# Editing a minibinder against a NUDIX domain protein

We started with a helical minibinder of 65 residues, lying with its first two helices against a NUDIX domain protein from Verrucomicrobiota.

The starting design: MTKEETQKKQLANFLKALKAAKKNKANKEALKIFIDIAKNIKGQVSKEAKPQFKEIIEILEEFKK

The target: MVTVSYHYVLAIREIFPMTKRVGKSKRVKIRQSAGILMYDNSRGNGDDLHVLIVHPGGPLFANKNEGYWSIPKGEFHPGEDAFDAAMREFEEETGLKPGRASEYLPLGMIIQKGGKVVYAWAVKGRWSEDRIVRSNTFKMEWPPSSGVWMDVPEVDRVDMAPVSRARILLKNSQVAFIDRLQVLLSAGNA

Structure prediction before any mutation:
Amino acid sequence: MVTVSYHYVLAIREIFPMTKRVGKSKRVKIRQSAGILMYDNSRGNGDDLHVLIVHPGGPLFANKNEGYWSIPKGEFHPGEDAFDAAMREFEEETGLKPGRASEYLPLGMIIQKGGKVVYAWAVKGRWSEDRIVRSNTFKMEWPPSSGVWMDVPEVDRVDMAPVSRARILLKNSQVAFIDRLQVLLSAGNA
Amino acid sequence: MTKEETQKKQLANFLKALKAAKKNKANKEALKIFIDIAKNIKGQVSKEAKPQFKEIIEILEEFKK
């Protein structure tokens, strides 16, 4: 019996979209995730905007870089509040305590490949480069059908990247969150 | 803070940015982004926050002109 992490199944679906099966398609469900786009616009050499992004762990993604990063996010059930889920998942994936709820900007939602909805909020914050990435792990049989099991972190890297780099690294649909953040921040300049 | 109060404060942050954009005569591309965000949060707006969301919509309509 082969067991695969739910997070890995979701990541695989984004690479290899599933086709609905005729005659068994009674499941009308929209997968939904919520996340936090933490930004810093007070760094070093001026007002360069940086955003916190994460990379999926494990052997399937070890050599996947551009287009595979994400904002910190996680799935939630329709009865759970999306913002509460975003704050919970942010803390779980980064180790940072979320700021006060009143400090957040809504970024709306996007639809990822495969129909998954992602809701997002932005908050100002700072990431230390010497912070140790701590992430939940799951067990994965790798290679497939090998009998060899390994512990795989859900997130294996965190980067506080300038937006020019983040646009390249993020899943394409999530780049819209960068656009939205930049507009919201530039509108507030005087 | 309640979920409703949280939402009102978050919408206030959006509204502040929108008002600043209108004052600074932001271009059509920026306006489109404000509209996209508003459309994408509309379904999440609680009954208690609807008056505030209505103000956002009114400003967006005025800005389109």

Every structure and binding outcome here was predicted by computer, and none was measured in an experiment.

On binder helix 1, Q10 and N13 hydrogen-bonded to the target's backbone, while F14 lay against target P106 and L184. On helix 2, I33, F34 and I37 covered the target helix bearing R180, V183 and L184, and N40, I41 and Q44 met the neighbouring strands.

## 1. Positions 9 and 10

Compared with the start, the candidate carrying K to Q at position 9 and Q to V at position 10 showed a gain in predicted affinity. Position 9 stayed against target S102. Position 10 gave up hydrogen bonds to target A101 and W121 and settled on P106. That nonpolar contact may have helped, but neither edit was tested alone. This became our working design.

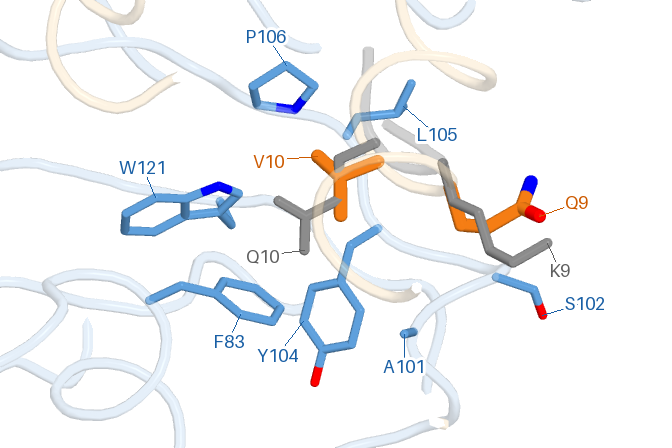
K to Q at position 9 and Q to V at position 10 near target S102, P106 and W121, with old side chains gray, new ones orange and target residues blue. Dashes in these pictures mark polar contacts in a single prediction; only those that persist from model to model count as bonds in the text.

## 2. Position 6

The predicted effect of T to K at position 6 was favorable. Lysine kept threonine's contacts with target F83 and A101, reached M87, and took over the salt bridge to D84 from binder K3. Its long, charge-tipped chain plausibly suited a greasy patch bordered by an acid. We carried it forward.

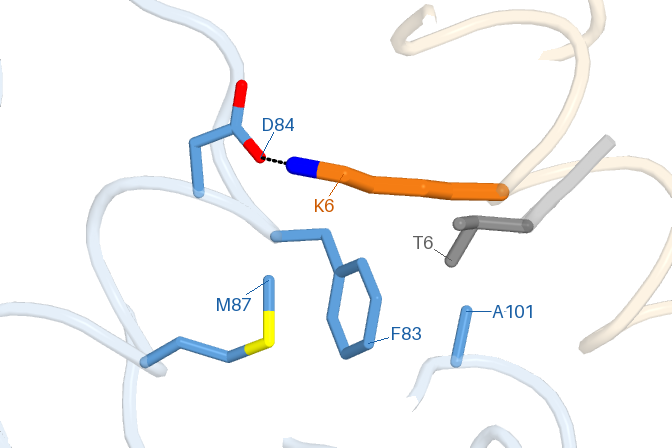
T to K at position 6, beside target F83, D84 and M87.

## 3. Position 37

With I to S at position 37, the binder was expected to bind far worse. Isoleucine had nestled among target P106, L107, R180 and L184; with serine, the binder could not be placed reliably. A small polar group probably left that largely nonpolar site unfilled.

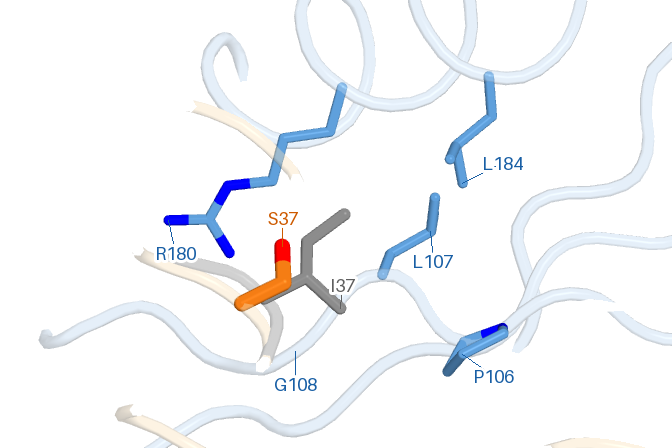
I to S at position 37, overlaid on the earlier pose near target P106, L107 and L184.

## 4. Position 14

The short version for F to L at position 14: worse predicted binding. Phenylalanine had spanned target P106 and L184, whereas leucine reached only P106. Being hydrophobic was apparently not enough here, and F14 stayed.

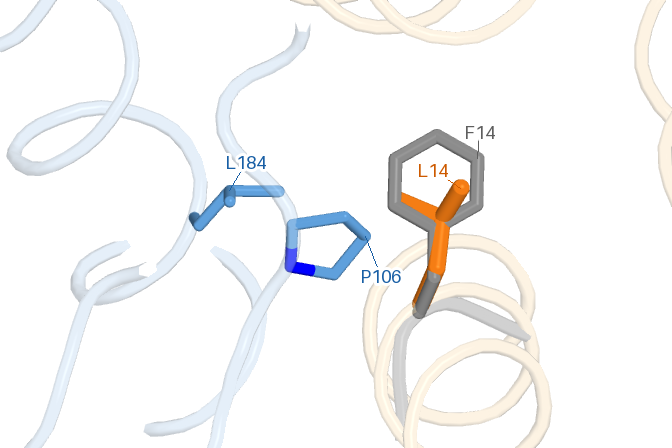
F to L at position 14, beside target P106 and L184.

## 5. Position 33

Against the working design, the candidate carrying I to F at position 33 showed a large loss of predicted affinity. Isoleucine had rested on target D179, R180 and V183. The ring may have been too bulky for that helix surface, though there was no dependable pose to inspect.

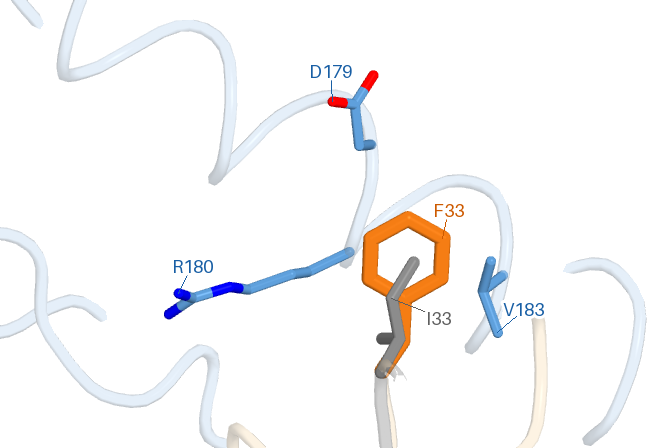
I to F at position 33, overlaid on the earlier pose near target D179, R180 and V183.

## 6. Positions 10 and 33

The computed effect of V to A at position 10 with I to R at position 33 was strongly detrimental. No convincing complex emerged. Alanine would offer less surface to target F83, A101 and P106, and arginine would bring positive charge near R180 as well as D179. Either edit could have been responsible.

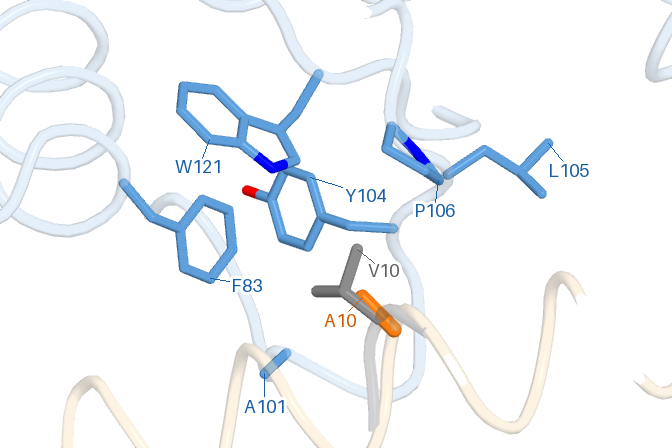
V to A at position 10, overlaid on the earlier pose near target F83, A101 and P106.

## 7. Position 30

Given A to L at position 30, the binder was predicted to bind far worse. Alanine had only grazed target V183. Leucine pressed against it, while binder I33 lost target D179. Perhaps leucine crowded its neighbour, but these contacts hardly explained so large a drop.

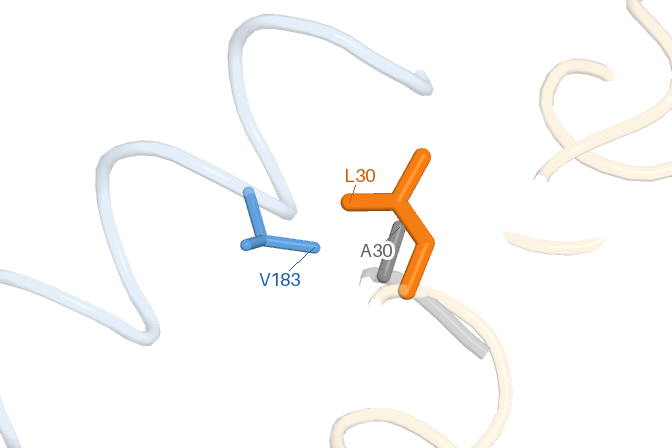
A to L at position 30, beside target V183.

## 8. Positions 24, 30 and 33

In brief, for N to I at position 24, A to W at position 30 and I to Y at position 33: much worse predicted binding. The binder's placement became uncertain. N24 and A30 had merely brushed target A187 and V183, respectively. Two new rings near V183 may have overfilled that edge, though we could not separate the edits.

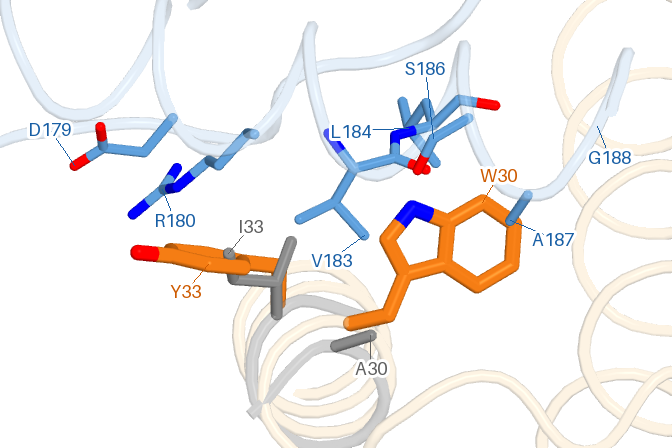
A to W at position 30 and I to Y at position 33, overlaid on the earlier pose near target R180, V183 and A187.

## 9. Positions 21 and 37

Relative to the working design, the candidate with A to D at position 21 and I to V at position 37 lost much of its predicted affinity. It had no trustworthy pose. Valine may have underfilled the space by target L107 and L184, or aspartate may have been poorly accommodated beside nonpolar A187.

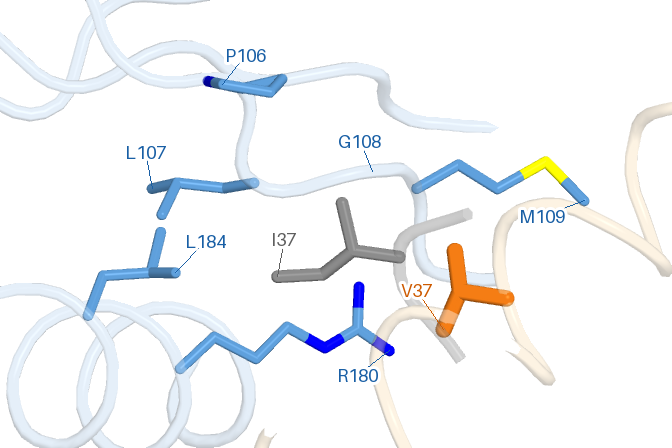
I to V at position 37, overlaid on the earlier pose near target L107, R180 and L184.

## 10. Positions 17 and 40

The modelled effect of A to I at position 17 with N to I at position 40 was very unfavorable. I17 met target L184, and I40 traded hydrogen bonds with M109 and R180 for contact with Y119. The binder shifted, separating its I33, I37 and Q44 from target D179, R180 and Y119, respectively. Either branched side chain might have pushed it aside.

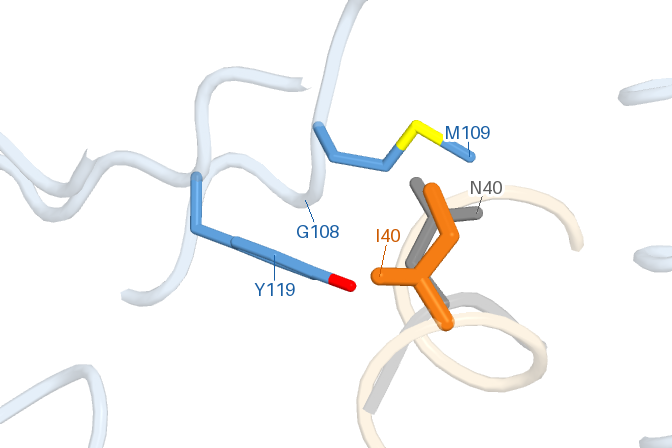
N to I at position 40, beside target G108, M109 and Y119.

## 11. Position 14

With F to W at position 14, binding was expected to be far worse. Tryptophan still touched target P106 and L184, and helix 1 gained contacts, but binder I33 lost target D179 and F34 lost V183. Recall that leucine also fell short: this site seemed to prefer phenylalanine's size.

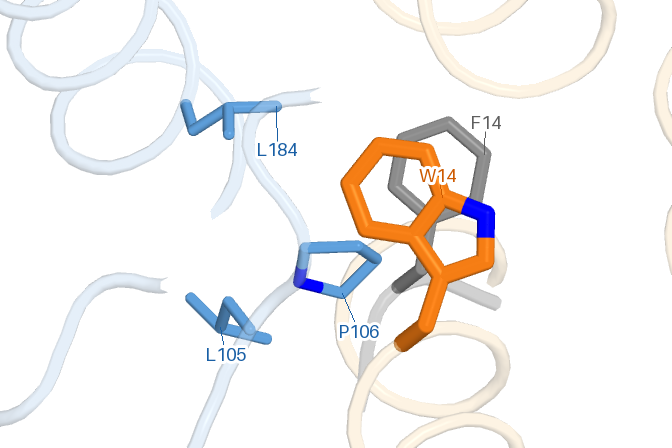
F to W at position 14, beside target L105, P106 and L184.

## 12. Positions 24, 41 and 44

The verdict on N to L at position 24, I to T at position 41 and Q to L at position 44: far weaker predicted binding. L24 reached target A190, L44 added W121 to its Y119 contact, and T41, like isoleucine, only skimmed P106 and G108. Yet the pose moved, and binder N40 lost its hydrogen bond to target R180. The contacts singled out no culprit.

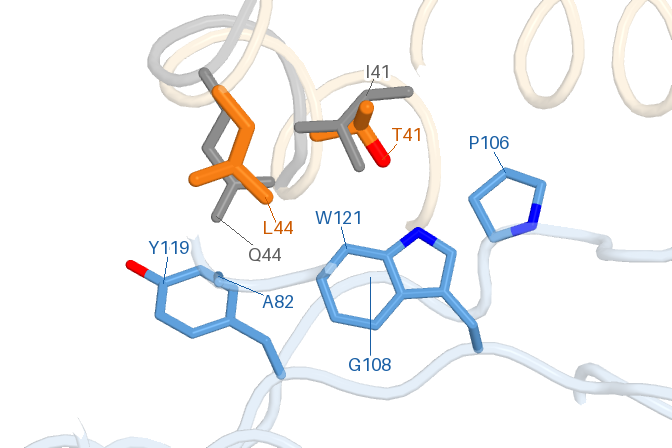
I to T at position 41 and Q to L at position 44, near target P106, Y119 and W121.

## 13. Positions 33 and 40

Beside the working design, the candidate carrying I to T at position 33 and N to L at position 40 showed essentially unchanged predicted affinity. T33 held target R180 and V183 but released D179. L40 stayed on G108 and M109 without asparagine's hydrogen bonds. Binder V10 and N13 gained contacts while F14 and F34 lost some, perhaps evening things out. Neither edit was kept.

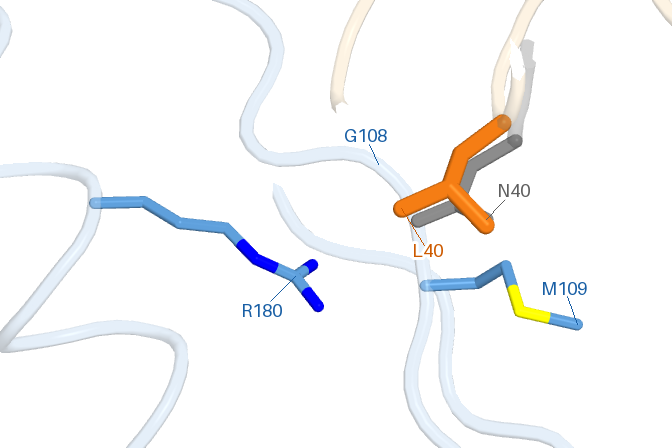
N to L at position 40, beside target G108, M109 and R180.

## 14. Positions 14 and 44

The predicted effect of F to L at position 14 with Q to Y at position 44 was detrimental. Leucine again missed target L184, and binder I37 lost P106. Position 44 exchanged target Y119 for W121, which apparently did not offset an edit we had already seen do harm alone.

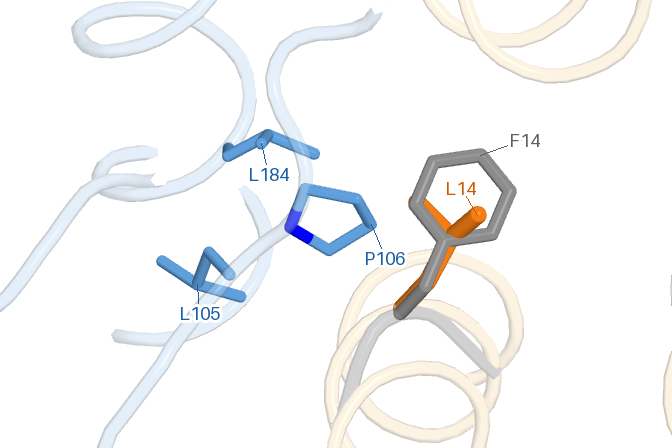
F to L at position 14, near target L105, P106 and L184.

## 15. Positions 40, 44 and 61

With N to G at position 40, Q to L at position 44 and E to K at position 61, the binder was predicted to bind better. Glycine surrendered the hydrogen bonds to target M109 and R180. L44 lay against A82, Y119 and W121, where glutamine had met only Y119, and binder I41 closed onto target P106. Position 61, on helix 3, made no lasting target contact either way.

Glycine may have let leucine settle into the aromatic patch. But L44 had also appeared in candidate 12, so context mattered. All three edits entered the working design.

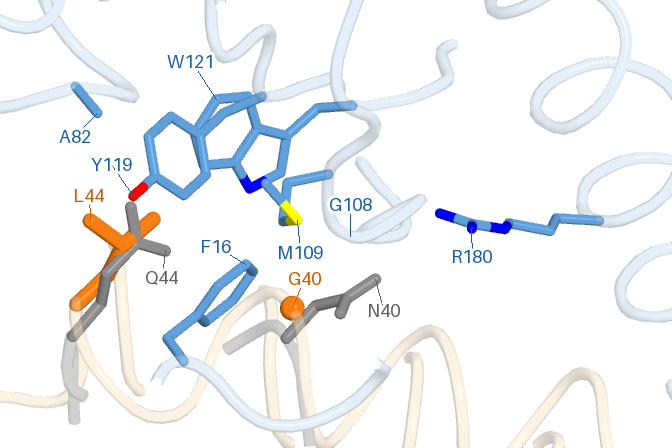
N to G at position 40 and Q to L at position 44, near target A82, M109, Y119 and W121.

## 16. Position 10

The short version for V to F at position 10: likely no change in computed binding. The ring kept target F83, Y104 and P106 and swapped A101 for W121. There seemed to be room for it but no reward, so valine stayed.

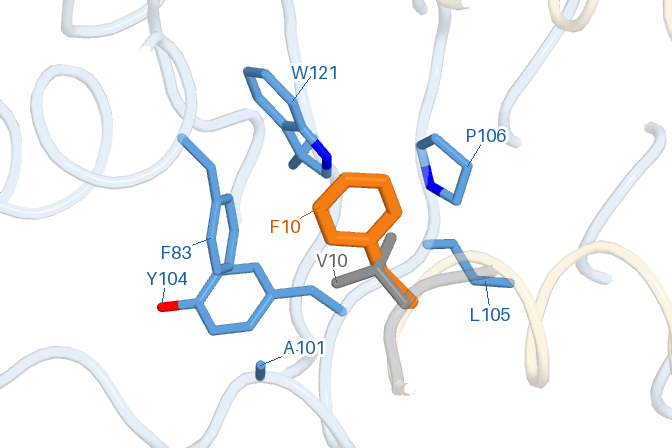
V to F at position 10, beside target F83, Y104, P106 and W121.

## 17. Position 30

Compared with the working design, the candidate carrying A to D at position 30 showed about the same predicted affinity. Aspartate leaned on target V183 without costing binder I33 its D179 contact, as leucine had in an earlier background. Its charge may have remained in water. We kept alanine.

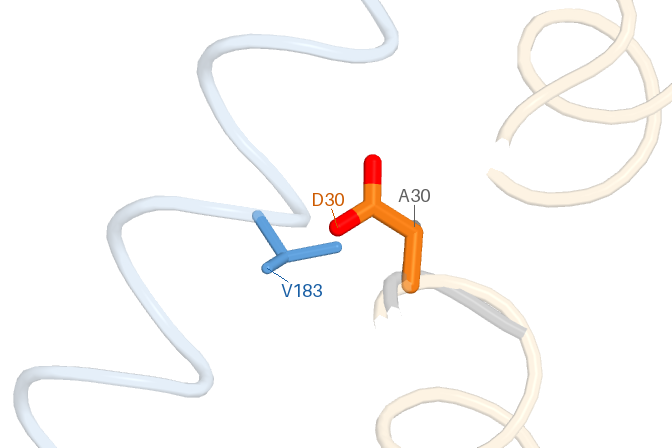
A to D at position 30, beside target V183.

## The design and its lessons

The best design overall was candidate 15: MTKEEKQKQVLANFLKALKAAKKNKANKEALKIFIDIAKGIKGLVSKEAKPQFKEIIEILKEFKK

It carried Q9, V10, K6, G40, L44 and K61 as edits, had a confidently modelled interface, and was predicted to bind far better than the start.

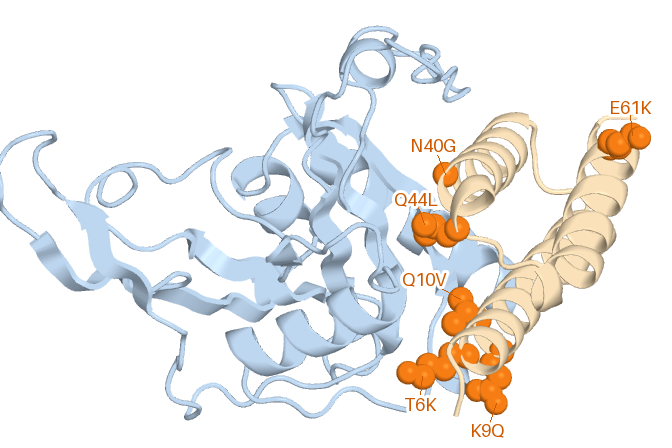
The final complex, with the target pale blue, the binder pale orange and side chains that differ from the start as orange spheres.

So what did this target want? The predictions favored a closely fitted hydrophobic centre, with binder F14 and I37 over target P106 and L184, flanked by binder F34 and I41. On helix 1, they favored lysine at position 6 beside target D84 and a nonpolar valine or phenylalanine at 10, with Q9 and N13 bonding to the target's backbone. On helix 2, they favored a compact residue at 33, and leucine at 44 against target Y119 and W121 when accompanied by G40 and K61. The hydrogen bonds of binder Q10 and N40 were dispensable in those combinations.

The predictions argued against leucine or tryptophan at 14, serine at 37, leucine at 30 and phenylalanine at 33. Combined edits also cast suspicion on valine at 37 and on other bulky residues at 30 and 33.